Student: The target is an ADF-H domain-containing protein from Saccharomycetales: MSNALYSFSEETLQKLRKFRFGSARSDDVQALIYQIDKTTYEIKLDESAESPITSIEELVEELPDNSPRYVVLSYPITLKDGRKSSPLVLVYWLPPTSTQSLRMLYAAALELIREKAGVSKLIEIDDEEDFEDIEEKVL

The starting nanobody, numbered sequentially like the target, is: QVQLQESGGGLVQAGGSLRLSCAVSGIYLYGKDVYWYRQAPGKQRELVAIIERRQRAAYADSAKGRFTISRDNTKNTVYLQMDNLKPEDTAVYYCNALDRTYFYWGQGTQVTVSS

The predicted pose of the binder on its target:
Amino acid sequence: MSNALYSFSEETLQKLRKFRFGSARSDDVQALIYQIDKTTYEIKLDESAESPITSIEELVEELPDNSPRYVVLSYPITLKDGRKSSPLVLVYWLPPTSTQSLRMLYAAALELIREKAGVSKLIEIDDEEDFEDIEEKVL
Amino acid sequence: QVQLQESGGGLVQAGGSLRLSCAVSGIYLYGKDVYWYRQAPGKQRELVAIIERRQRAAYADSAKGRFTISRDNTKNTVYLQMDNLKPEDTAVYYCNALDRTYFYWGQGTQVTVSS
């Protein structure tokens, strides 16, 4: 069932499409951070984050410590046999100090953003230290 | 195969209580978020309660103070205790579990609250 309460602008949808296709051709970590506008329920790029985000270290620095976020993450890896892979995942940032209302707000839209971003794997992270084993989680 | 089976619904008078169960097979609920949604006739499905993988609960404003979500990992089951029920709580209630790749849904259980 779709959630008609939430919305995306055409600009946001276009950026997600471009990210999905462009990231497949890149050897670098790339990430986009999305948030929900609490008033309009629009899912949009977090413009407070410095762009571009090209490392896990930068990503961690840009995530707020008391509010959820959605992160569309492209994580290039070289497999043991030498083949290259660039998994595209949704990171659900859900820090423990988030309010109940924010946790409900983000949980209700999670399936929708996963569909719109075109990713098939979801990784819930609630502590910066959980990023230390991200390579295992993206595979 | 993963299956979620809701039970415990029924007809109850306003002010009454019901306890819904979501029994899960095919995956372990330990380490996963589990959600209760509801959908009233002609309305959009709405999230009512969450039990997060670390056992923290959250509730919609309409449920806060009246509903309690809990988890029994030894029975691989999640519960929704609903107290002080109101006619506006009438809906089909669905449980939903988040796995890394998929959202798994149950078939729903009907709750009808008469005035």

Tutor: Every structure and binding outcome here is predicted from a model of the interface, not measured.

Student: The first design mutates arginine 56 to isoleucine and alanine 58 to serine in CDR2. Arg56 touches target Pro96 and Arg103, and Ala58 touches target Gln100 and Met104. What happens?

Tutor: Predicted affinity is higher, making this the running best. Both positions keep their neighbors. A hydrogen bond to the target backbone goes, but removing a positive charge beside target Arg103 may outweigh that.

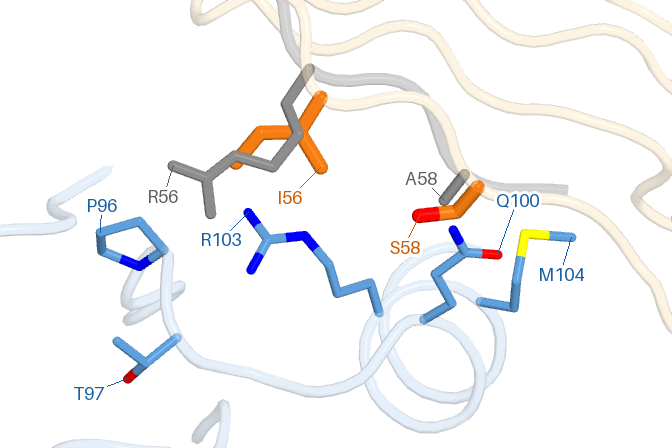
Arginine 56 to isoleucine and alanine 58 to serine, old side chains gray and new orange, with target Pro96, Gln100, Arg103 and Met104 in blue. These views use one predicted model apiece and draw its polar contacts as dashes; the text follows the consensus of the predictions, so the two can differ.

Student: What about aspartate 33 to methionine in CDR1, arginine 54 to tyrosine in CDR2 and arginine 100 to tryptophan in CDR3? Asp33 sits near target Glu124, Arg54 salt-bridges target Asp126, and Arg100 grazes target Leu122.

Tutor: This has lower predicted affinity. Met33 rests against target Tyr92, Leu94 and Glu124, but Trp100 makes little contact and Tyr54 loses the salt bridge, possibly the larger effect.

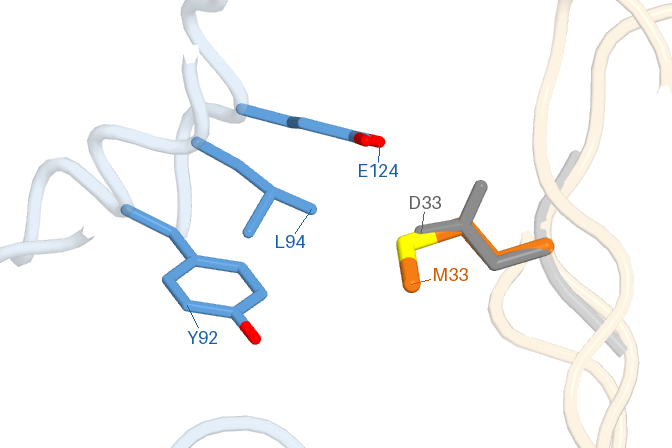
Aspartate 33 to methionine, with target Tyr92, Leu94 and Glu124.

Student: And arginine 53 to threonine with arginine 54 to glycine? Both arginines pair with target Asp126, and Arg53 also with target Glu124.

Tutor: Predicted affinity is far lower, and the nanobody cannot be placed reliably. That acidic patch probably needs positive partners.

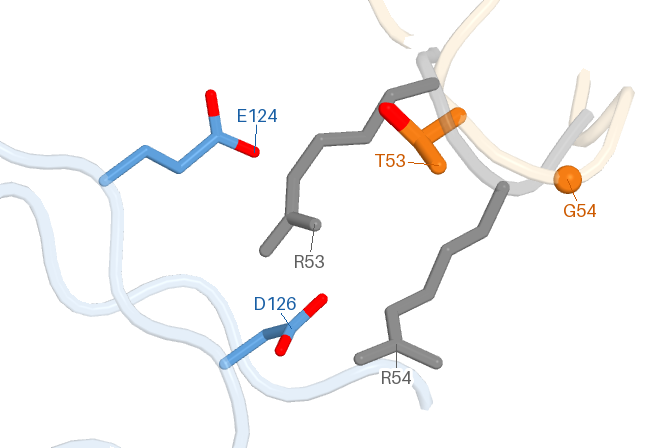
Arginine 53 to threonine and arginine 54 to glycine, overlaid on the earlier pose, with target Glu124 and Asp126.

Student: Next come aspartate 33 to serine, beside target Glu124, and tyrosine 102 to alanine, at a CDR3 position without lasting contact.

Tutor: With higher predicted affinity, both join the running best. Ser33 hydrogen-bonds to target Glu124, which loses its bridge to binder Arg53, and Ala102 brushes target Arg114. Replacing repulsion with a hydrogen bond plausibly helps, though neither mutation is isolated.

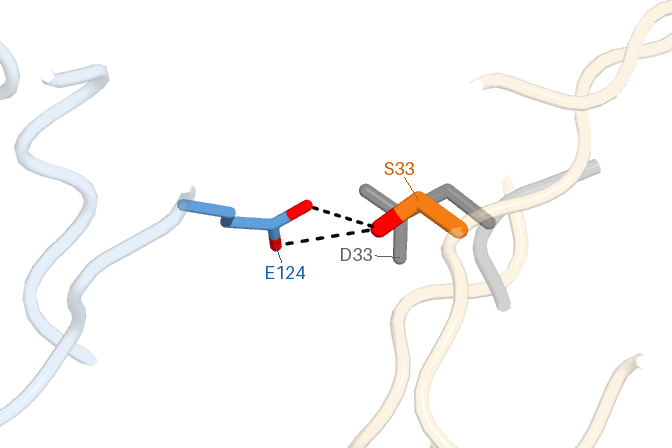
Aspartate 33 to serine, with target Glu124.

Student: How about glutamate 52 to threonine and arginine 100 to proline? Glu52 touches target Leu94 and salt-bridges target Arg103, near Glu124. Arg100, close to target Lys121, bonds to the target backbone at Leu122, Lys137 and Leu139.

Tutor: Predicted affinity is about the same, so neither is kept. Thr52 still touches target Arg103, and Pro100's backbone bonds to target Arg114 and Leu122. Lost bonds and relieved repulsions may cancel.

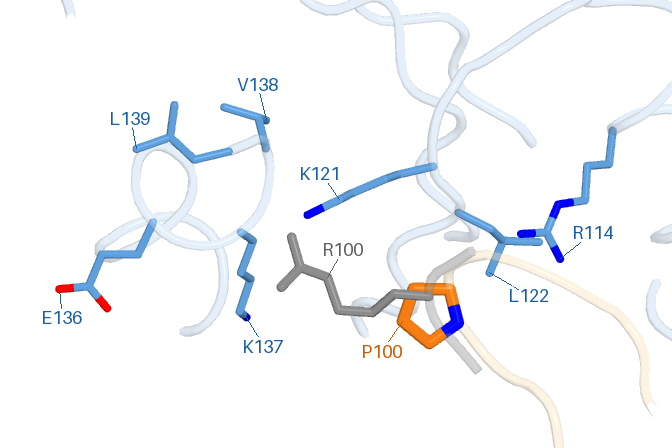
Arginine 100 to proline, with target Arg114, Lys121 and Leu122.

Student: What if arginine 100 to lysine accompanies leucine 98 to glycine, removing a CDR3 side chain that lies against target Leu122?

Tutor: Predicted affinity hardly moves, and the running best stands. Gly98 loses that contact, while Lys100 keeps the backbone bonds, adds one to target Arg114 and leans on target Lys121, perhaps compensating.

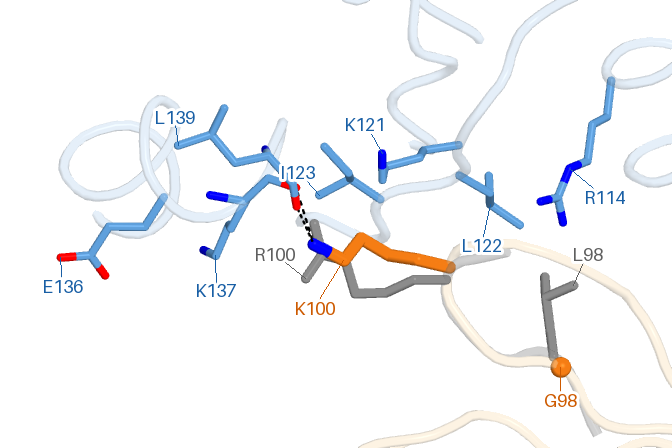
Arginine 100 to lysine and leucine 98 to glycine, with target Arg114, Lys121 and Leu122.

Student: Also in CDR3, threonine 101 to isoleucine and phenylalanine 103 to tyrosine? Thr101's backbone bonds to target Arg114, and Phe103 covers target Leu110, Glu111 and Arg114.

Tutor: The pair gives lower predicted affinity. Ile101 just reaches target Ser120, and Tyr103 retains target Leu110 and Glu111. Both lose their hold on target Arg114, a likely cost.

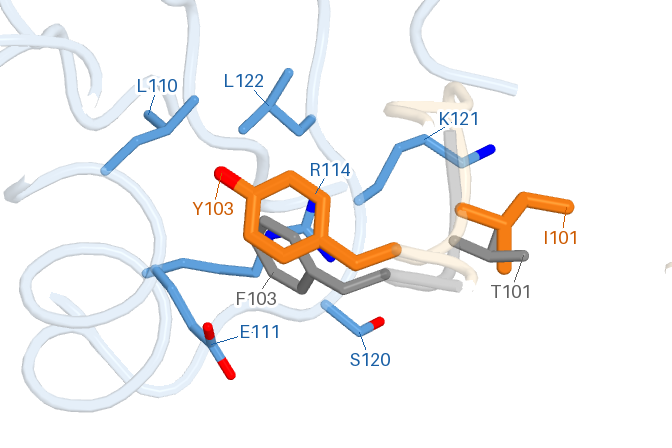
Threonine 101 to isoleucine and phenylalanine 103 to tyrosine, with target Leu110, Glu111, Arg114 and Ser120.

Student: In CDR2, what of isoleucine 50 to threonine and isoleucine 56 to threonine? Ile50 contacts target Met104 and Ala107, and Ile56 contacts target Pro96 and Arg103.

Tutor: Predicted affinity is lower. Thr50 only skims its partners, and Thr56 loses target Pro96. Smaller, polar side chains probably cover these nonpolar surfaces less well.

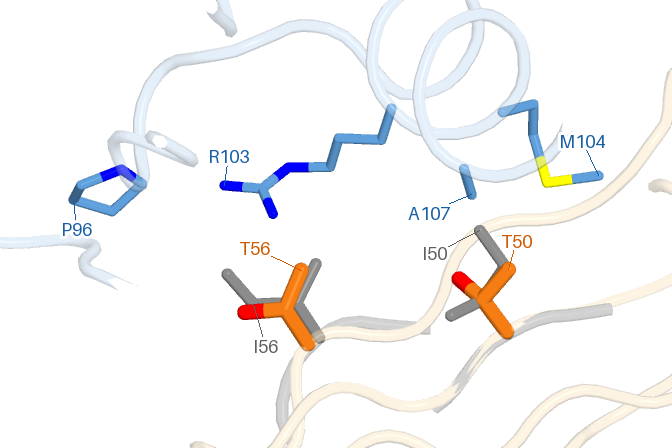
Isoleucines 50 and 56 to threonine, with target Pro96, Arg103, Met104 and Ala107.

Student: And serine 58 to arginine with leucine 98 to glycine? Ser58 sits against target Gln100 and Met104, Leu98 against target Leu122.

Tutor: Here predicted affinity is much lower. Arg58 hydrogen-bonds to target Gln100 but brings positive charge against target Arg103, and Gly98 makes no stable contact. Since Gly98 is tolerated alongside Lys100, suspicion falls on the bulky arginine.

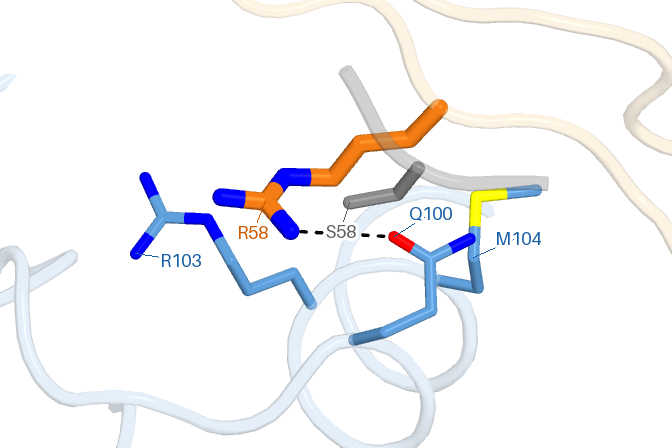
Serine 58 to arginine, with target Gln100, Arg103 and Met104.

Student: Another design combines tyrosine 35 to glutamate, tyrosine 59 to histidine and aspartate 99 to valine, one per CDR. Tyr35 rests on target Ala107, Tyr59's backbone bonds to target Gln100, and Asp99 grazes target Arg114.

Tutor: Its predicted affinity is far lower. His59 keeps the bond, but Glu35 and Val99 make only glancing contacts, and binder Leu98 leaves target Leu122. Lost packing may be responsible.

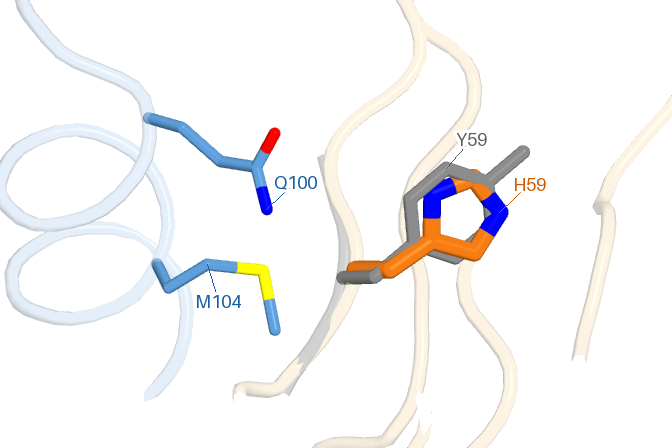
Tyrosine 59 to histidine, with target Gln100 and Met104.

Student: What about arginine 53 to glutamine, isoleucine 56 to methionine and threonine 101 to tyrosine? Arg53 bridges target Asp126 and Asp130, Ile56 touches target Pro96 and Arg103, and Thr101 bonds to target Arg114.

Tutor: Much lower predicted affinity results. Met56 keeps its neighbors, Tyr101 trades its bond for contact with target Lys121, and Gln53 merely hydrogen-bonds to target Asp126. The missing charge probably contributes.

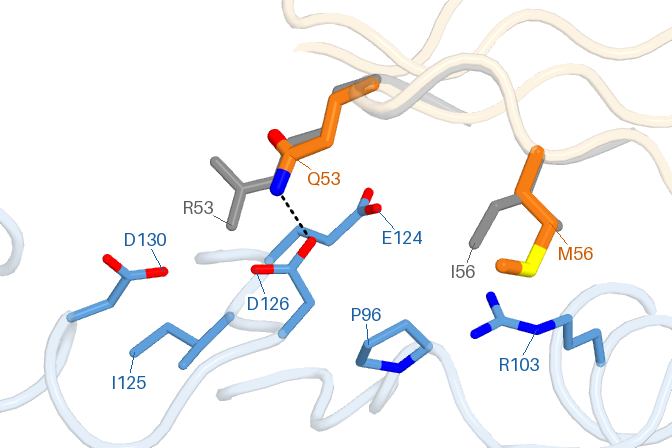
Arginine 53 to glutamine and isoleucine 56 to methionine, with target Pro96, Arg103, Asp126 and Asp130.

Student: Then arginine 53 to histidine, at those same aspartates, with serine 58 to alanine, beside target Gln100 and Met104?

Tutor: Predicted affinity is lower. Ala58 keeps those contacts and adds target Arg103, while His53 hydrogen-bonds to target Asp126. Mostly neutral histidine seems a poor substitute for arginine's salt bridges.

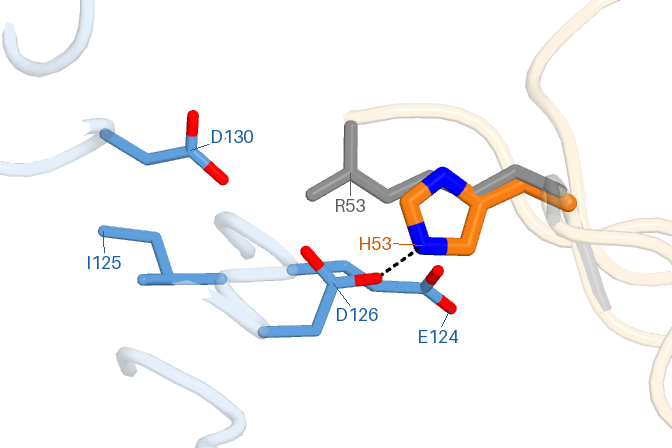
Arginine 53 to histidine, with target Asp126 and Asp130.

Student: How do arginine 100 to proline and threonine 101 to aspartate fare? The old residues bond to target Arg114, Leu122, Lys137 and Leu139.

Tutor: They leave predicted affinity lower. Asp101 salt-bridges target Lys121, and backbone bonds to target Arg114 and Leu122 persist. Those to target Lys137 and Leu139 vanish, but the earlier proline design tolerates that, so the contacts offer no clear explanation.

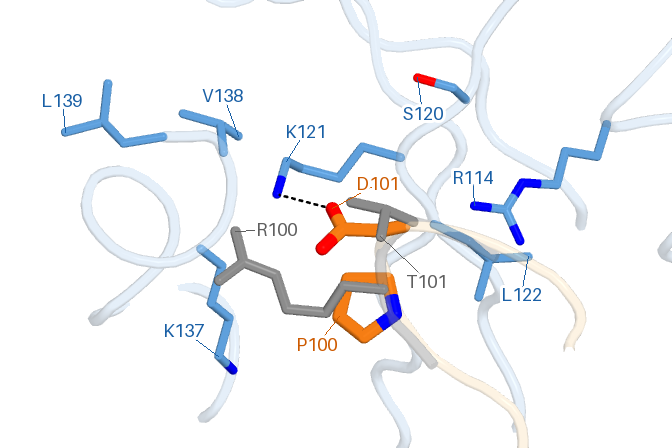
Arginine 100 to proline and threonine 101 to aspartate, with target Arg114, Lys121 and Leu122.

Student: Suppose arginine 100 to proline and threonine 101 to aspartate come with leucine 98 to histidine, where Leu98 touches target Leu122?

Tutor: Predicted affinity is higher, and all three enter the running best. His98 reaches target Leu110 as well as Leu122. It is the only difference from the previous design, so it earns the credit in this setting, probably because its ring spans both leucines.

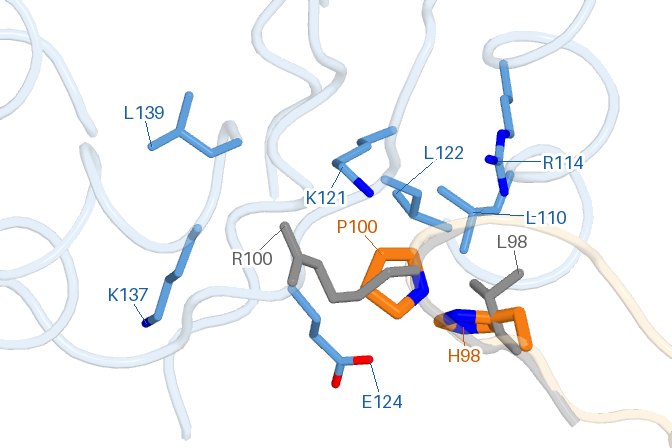
Leucine 98 to histidine and arginine 100 to proline, with target Leu110, Arg114 and Leu122.

Student: What about isoleucine 50 to arginine, serine 58 to threonine and aspartate 101 to glutamate? Ile50 and Ser58 both touch target Met104, and Asp101 pairs with target Lys121.

Tutor: Predicted affinity is far lower, with no trustworthy placement to inspect. One guess is that arginine fits badly against nonpolar target Met104 and Ala107.

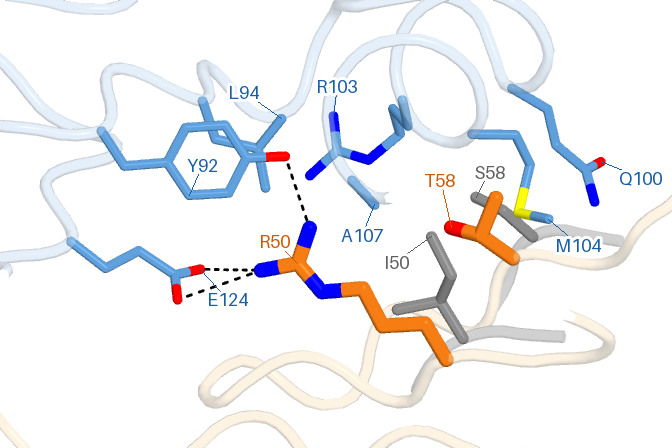
Isoleucine 50 to arginine and serine 58 to threonine, with target Gln100, Met104 and Ala107.

Student: And serine 58 to aspartate, histidine 98 to tyrosine and phenylalanine 103 to asparagine? Ser58 meets target Gln100 and Met104, while His98 and Phe103 share target Leu110 and Leu122.

Tutor: Again predicted affinity is much lower, and the binding geometry is uncertain. Losing phenylalanine's hydrophobic ring may matter, but the three effects cannot be separated.

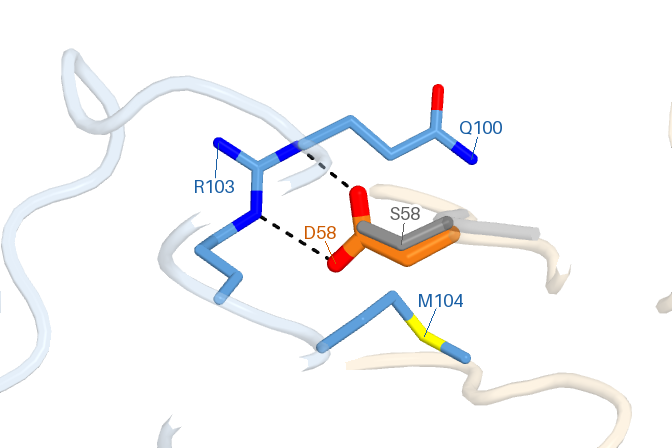
Serine 58 to aspartate, with target Gln100, Arg103 and Met104.

Student: Which design is best overall?

Tutor: The one carrying Ser33, Ile56, Ser58, His98, Pro100, Asp101 and Ala102, whose predicted affinity is far higher than the starting nanobody's: QVQLQESGGGLVQAGGSLRLSCAVSGIYLYGKSVYWYRQAPGKQRELVAIIERRQIASYADSAKGRFTISRDNTKNTVYLQMDNLKPEDTAVYYCNAHDPDAFYWGQGTQVTVSS

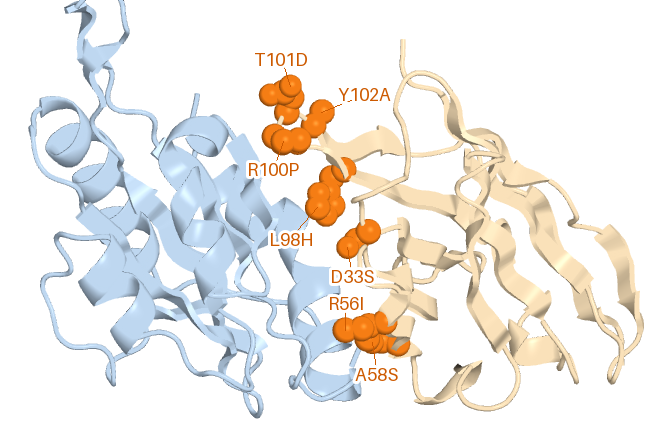
The final complex, target pale blue and binder pale orange, with side chains that differ from the start as orange spheres.

Student: So what does this target want from a binder?

Tutor: The predictions favor arginines at binder positions 53 and 54, facing target Asp126 and Asp130. They favor hydrophobic cover from binder Tyr35, Leu47 and Ile50 around target Met104 and Ala107, and from Ile56 on target Pro96. Rings at binder positions 98 and 103 suit target Leu110 and Leu122, while the CDR3 backbone bonds to target Arg114 and Leu122. Small serines fit at 33, beside target Glu124, and at 58, beside target Gln100.

They disfavor removing those arginines, putting polar side chains at 35, 50 or 103, and placing positive charge near target Arg103. Because the mutations come in groups, most of these single-position preferences remain inferences.